Interviewer: One isoleucine on a target strand has several binder side chains gathered around it. The target is a sugar-binding domain-containing protein from Bradyrhizobium sp.

Target sequence: LPFLMSSEKERDQMLRLQPIAHVRALAAKADVRLVGIGQMDQHAQILVDGFVTREELHDMMRRGAAGELTGWVFDTAGKIIDGGTNRRLTSVPPRIPAAALTVGAAVGKGKIPAIKAALKGRLINGLITDEATAAAILRG

Starting minibinder: RRRRRPSLRVFRYDDTFIMALGRRGEPAPVEHPNGIEIVARYDDDDNRLTVRARRTDGSPVNVVSDFSLS

Computed backbone of the complex, before any changes:
Amino acid sequence: LPFLMSSEKERDQMLRLQPIAHVRALAAKADVRLVGIGQMDQHAQILVDGFVTREELHDMMRRGAAGELTGWVFDTAGKIIDGGTNRRLTSVPPRIPAAALTVGAAVGKGKIPAIKAALKGRLINGLITDEATAAAILRG
Amino acid sequence: RRRRRPSLRVFRYDDTFIMALGRRGEPAPVEHPNGIEIVARYDDDDNRLTVRARRTDGSPVNVVSDFSLS
């Protein structure tokens, strides 16, 4: 994940770079944002890929993590969690409610809690998923 | 006798559209929020989801895909 820094200090330094400011400005003005929605459990890709330690993942889970979107971790209500790994991100945080067309993509049962939270928190205004997952979401 | 036209479905959850992909390799049904057409398909061989956006009047669309954990 190119937007998750090793520390808050490194994140702050990165945010002052002109190319980073340019990319963030483009993201803020996009007509369409296409984003993956990740689960925040023992199968989280950020753990598998080594961006966080098991302890850091468990800390976010204790804080109520239900999913992540562009690295930003949110709880079951879709509220961005204060602190933790969220202090180290250079990506633009989700706008709440989602502005412009923000389309999340996620497939599979493991993603259902994250998808429900993103919908509840209005972090996305479009979703692409498979039929089985869509049916499970619509049942409640 | 074959199953009749399998199709992707578009649903709504409040003001959010949901595209439910039912066929691999085919363009998904389009949704035109704000005059923008979304086309999605899933390639099961690569476990890859492809999404494209275009404006229905042909004008350019500024699309950003954020890198995200998956």

How do they meet?

Designer: That isoleucine is the target's I128. Binder strand 2 pairs with the backbone around it, while strand 6 pairs with target V32 and L34. Every structure and binding outcome here is computed, not measured.

Interviewer: Take binder mutations I to S at position 36 and L to F at position 49. I36 touches target V32 and L101; L49 touches I128. Is predicted strength sacrificed?

Designer: Yes, it is. F49 reaches more of the target, including A105 and V107, but S36 only grazes L101. Putting a small polar residue in that hydrophobic patch may outweigh the added contact.

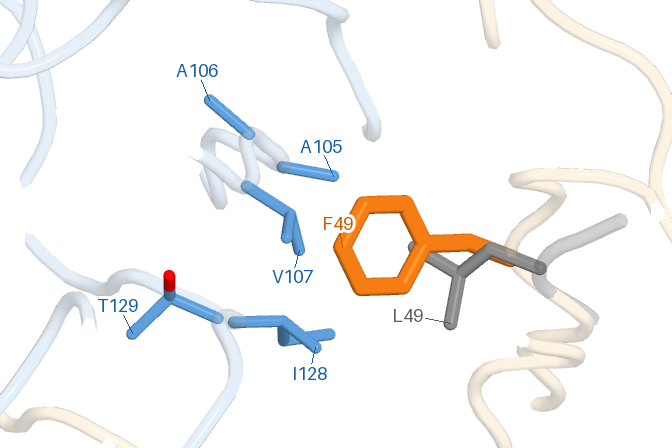
L to F at position 49 near target A105, V107 and I128, with the old side chain gray, the new orange and target residues blue. Each close-up shows one of several predicted models, with close polar atoms joined by dashes; the description keeps to bonds found in a majority of the models.

Interviewer: Next, F to M at position 17 and I to A at position 36. F17 lies against target L101, V103, N125 and G126. Is the prediction better, worse or a tie?

Designer: Worse. M17 keeps only the backbone hydrogen bonds to target N125 and L127, and A36 hardly reaches V32. Both withdraw from L101, probably leaving it poorly covered.

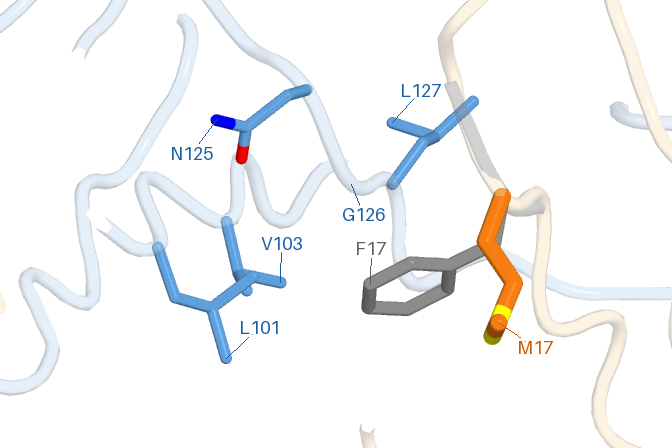
F to M at position 17, beside target L101, V103 and N125.

Interviewer: Consider H to F at position 32 and Y to F at position 42, in strands 3 and 4. Neither old residue has steady target contact. Does predicted affinity rise or fall?

Designer: It rises, making this the current lead. Binder F32 meets target L101, and F42 meets V107 and D130, although F17 loses much of its packing. The less polar rings plausibly bury more easily, but their contributions aren't separated.

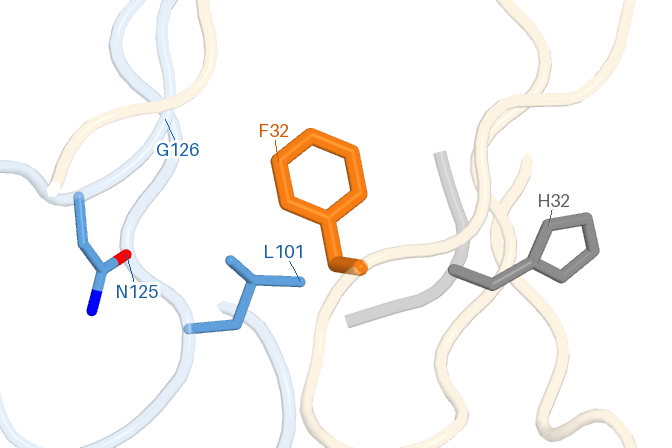
H to F at position 32, with target L101, N125 and G126.

Interviewer: Try V to F at position 64 and F to V at position 67. V64 touches target A27 and A30; loop residue F67 covers L34, V35, G36 and A105. Predicted gain, loss or neutral?

Designer: Loss. F64 trades target A30 for R33, V67 gives up G36, and binder D66 leaves target T70. A ring may fit poorly where valine nestles against the helix.

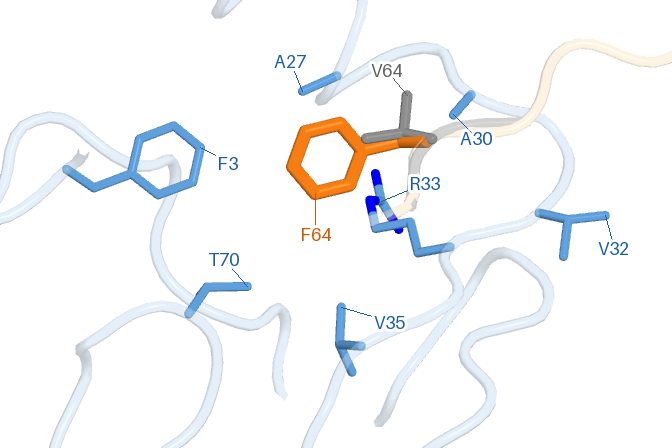
V to F at position 64, among target A27, A30 and R33.

Interviewer: Now T to D at position 16 and M to F at position 19. T16 touches target L119 and hydrogen-bonds to I124's backbone; M19 touches I128 and pairs with L127 and T129. Does this sacrifice predicted strength?

Designer: Yes, heavily. Both new residues barely reach the target, and backbone bonds disappear along strand 2. Aspartate lacks threonine's methyl and hydroxyl, while a rigid ring may pry the strands apart.

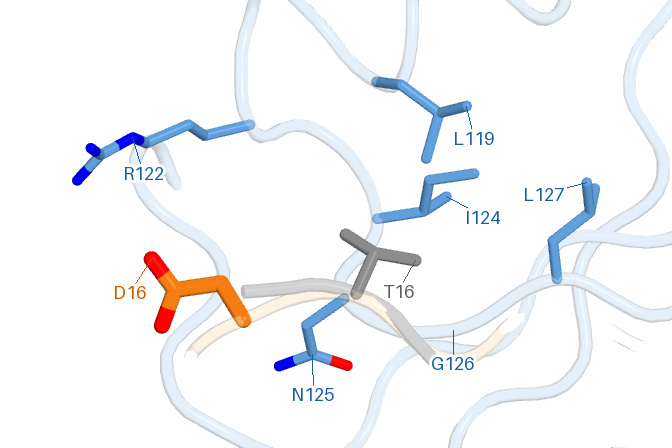
T to D at position 16, near target L119, I124 and N125.

Interviewer: How would you tag the prediction for D to N at position 15 with I to L at position 18? D15 forms a salt bridge with target R122, and I18 touches L127.

Designer: Much worse. Neutral N15 loses the salt bridge, while L18 keeps target L127 and adds A134. The missing charge is a likely cause, though leucine also favors strands less than isoleucine does.

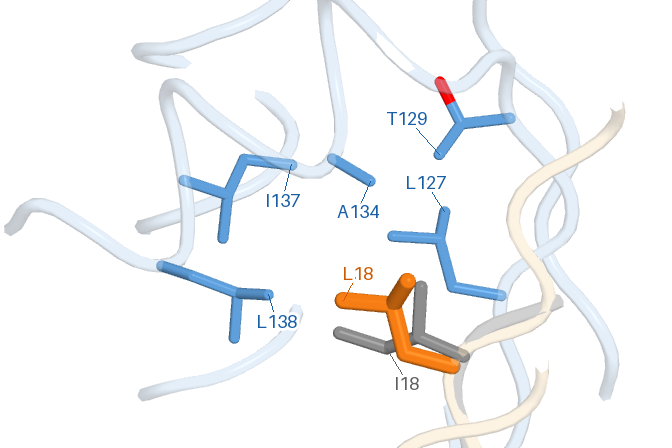
I to L at position 18, beside target L127 and A134.

Interviewer: Then R to D at position 5 and A to T at position 20. R5 has no steady target contact; A20 touches E131. Is affinity predicted to be gained or lost?

Designer: Lost, by a wide margin. D5 also stays clear. T20 adds target T129 and D130, but binder L21 loses its backbone bond to E131, suggesting crowding. The charge reversal could matter too.

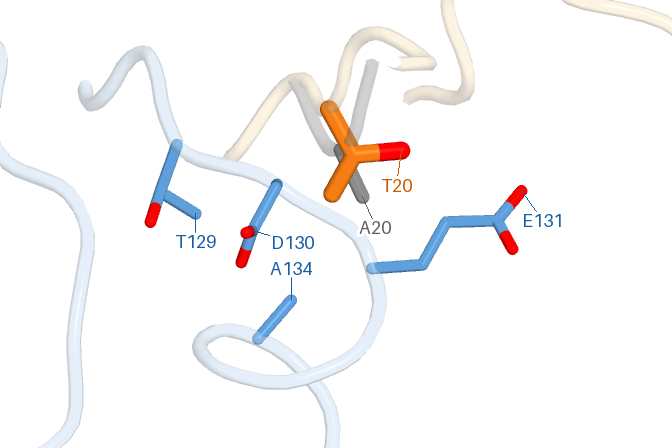
A to T at position 20, with target T129, D130 and E131.

Interviewer: Label the prediction for I to L at position 36 with L to V at position 69. I36 sits against target V32 and L101; L69 has no steady partner.

Designer: A large loss. L36 keeps both partners and V69 gains none. Elsewhere, binder T16 loses its bond to target I124, and F42 leaves V107. The mutated residues' own contacts don't explain this.

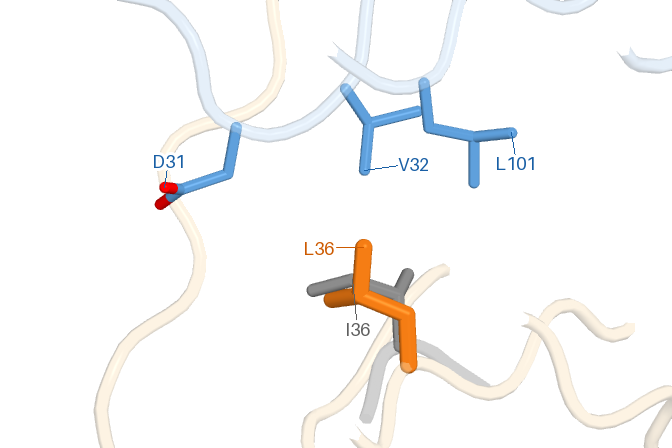
I to L at position 36, near target V32 and L101.

Interviewer: What about F to W at position 17 and A to F at position 20? F17 now contributes only backbone bonds, and A20 touches target E131. Is modelled strength sacrificed?

Designer: Yes, severely. W17 keeps those bonds and F20 spreads to target T129, D130 and A134, but binder T16 and L21 lose hydrogen bonds. As with threonine, bulk at 20 may disturb the pairing.

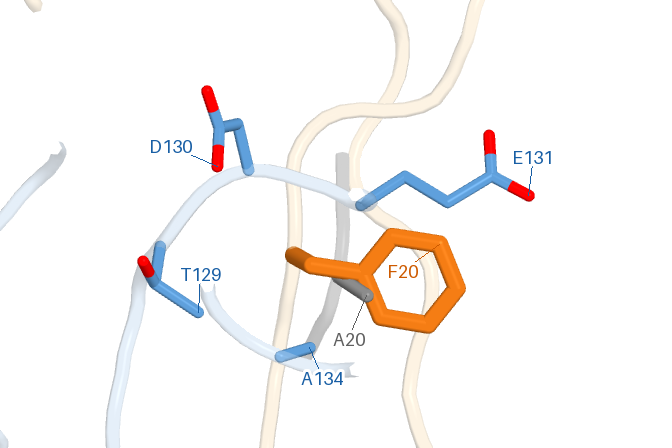
A to F at position 20, with target T129, E131 and A134.

Interviewer: Take F to Y at position 42 and F to I at position 67. F42 touches target V107 and D130; F67 covers L34 through G36 and A105. Better, worse or tie in the model?

Designer: Worse. Y42 has no steady contact, and I67 keeps only target L34 and V35. Tyrosine also fails to engage in the starting design, so its hydroxyl may be unwelcome here.

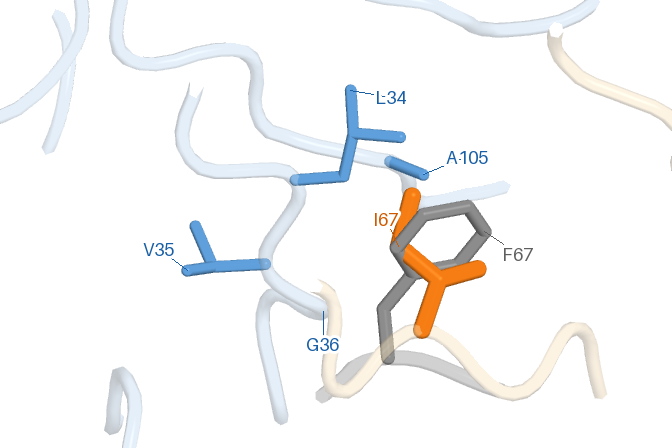
F to I at position 67, beside target L34, V35, G36 and A105.

Interviewer: Next, N to Y at position 62 and F to L at position 67, the same ring. N62 hydrogen-bonds to target D31 and V32 through its backbone. Does predicted affinity go up or down?

Designer: Neither; it is about unchanged, and the current lead stays. Y62 keeps those bonds and adds target L26, K29 and A30, while L67 drops G36 and A105. The effects may cancel, or both may be small.

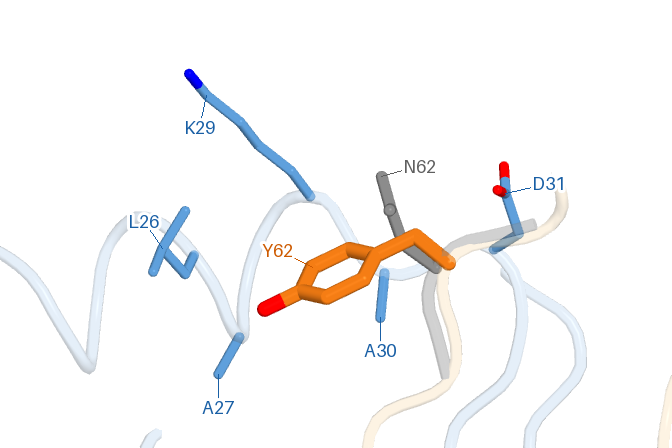
N to Y at position 62, near target L26, K29 and A30.

Interviewer: Consider M to Y at position 19 and V to A at position 63. M19 touches target I128, and V63 touches L34. Gain, loss or neutral, as computed?

Designer: Loss. Y19 keeps its backbone bonds but leaves target I128, as does binder V51, and A63 only brushes target V32. Both mutations probably weaken the hydrophobic packing between the paired strands.

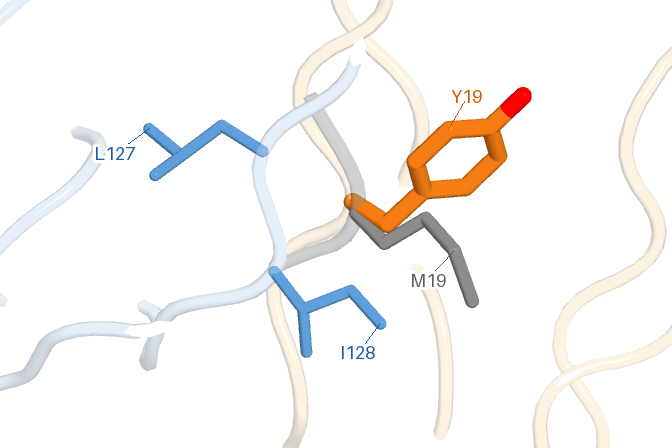
M to Y at position 19, with target L127 and I128.

Interviewer: Now F to I at position 17 and M to L at position 19. Both old residues pair with the target backbone, and M19 touches I128. Is predicted strength sacrificed?

Designer: No, it improves, and this becomes the current lead. The contacts are unchanged, so they don't explain it. Isoleucine's preference for strands or leucine's lower flexibility might help.

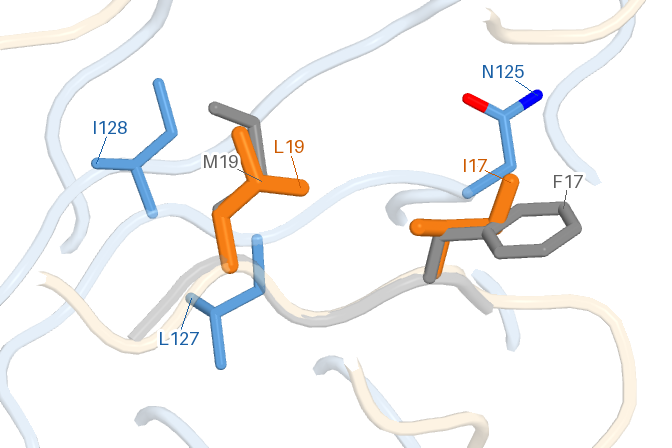
F to I at position 17 and M to L at position 19, along target N125, L127 and I128.

Interviewer: Tag the prediction for F to V at position 67 with S to N at position 70. F67 now touches target G36 and A105; S70 grazes Q45.

Designer: Roughly a tie, so neither is kept. V67 meets target L34, V35 and A105, and N70 has no steady contact. Position 67 seems tolerant, hinting that F64 and Y42 drive the earlier losses.

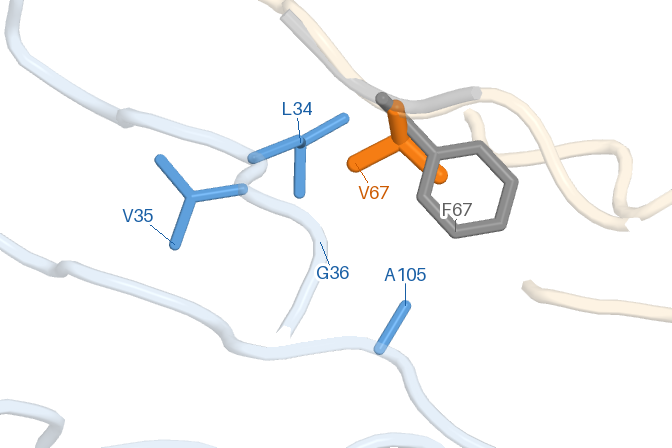
F to V at position 67, beside target L34, V35 and A105.

Interviewer: Try Y to L at position 13 and F to T at position 32. Y13, in strand 1, touches target L119; binder F32 touches L101. Does the variant gain or lose predicted affinity?

Designer: It loses a great deal. T32 still reaches target L101, but L13 scarcely meets L119, and binder T16 loses its bond to I124. The rings probably provide coverage that smaller residues cannot.

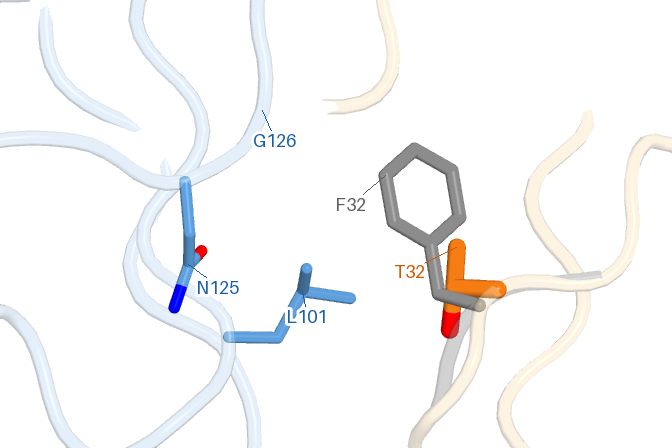
F to T at position 32, with target L101, N125 and G126.

Interviewer: Then G to P at position 22 and V to L at position 61, both in loops. G22 skims target E131, and V61 touches D31. What is the predicted label?

Designer: Gain, and both are kept. P22 still only skims target E131, while L61 adds V32. Proline may stiffen its loop and leucine may extend the packing; either could be responsible.

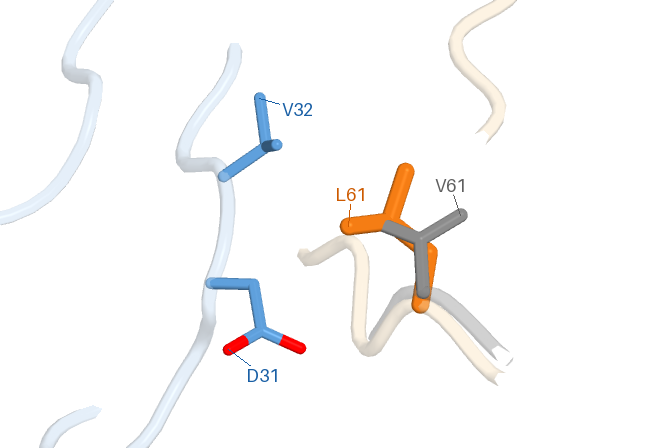
V to L at position 61, near target D31 and V32.

Interviewer: Which design is best overall?

Designer: That last variant, carrying I17, L19, P22, F32, F42 and L61. It is predicted to bind far better than the start, with a confidently modelled interface.

Final sequence: RRRRRPSLRVFRYDDTIILALPRRGEPAPVEFPNGIEIVARFDDDDNRLTVRARRTDGSPLNVVSDFSLS

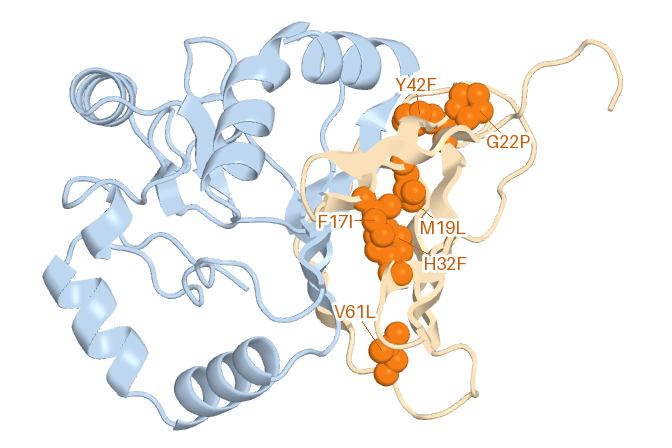
The final complex, with the target pale blue, the binder pale orange and side chains that differ from the start as orange spheres.

Interviewer: What does this target want from a binder?

Designer: The predictions favor backbone pairing on both sides of a hydrophobic patch: binder positions 17, 19 and 21 along target N125 to E131, and 62, 64 and 66 along D31 to L34. Between them, they favor aliphatic residues such as binder L19, I36, L49 and V63 covering target I128, V32 and L34. Phenylalanines at binder 32 and 42 reach target L101 and V107, while binder Y13, D15 and T16 hold the region from target L119 to N125.

Mutations come in pairs, so individual blame is tentative. Still, the predictions argue against rings at binder 19 or 64, enlarging A20, replacing I36 or neutralizing D15. Extra side-chain contact tends not to pay when the strand pairing suffers.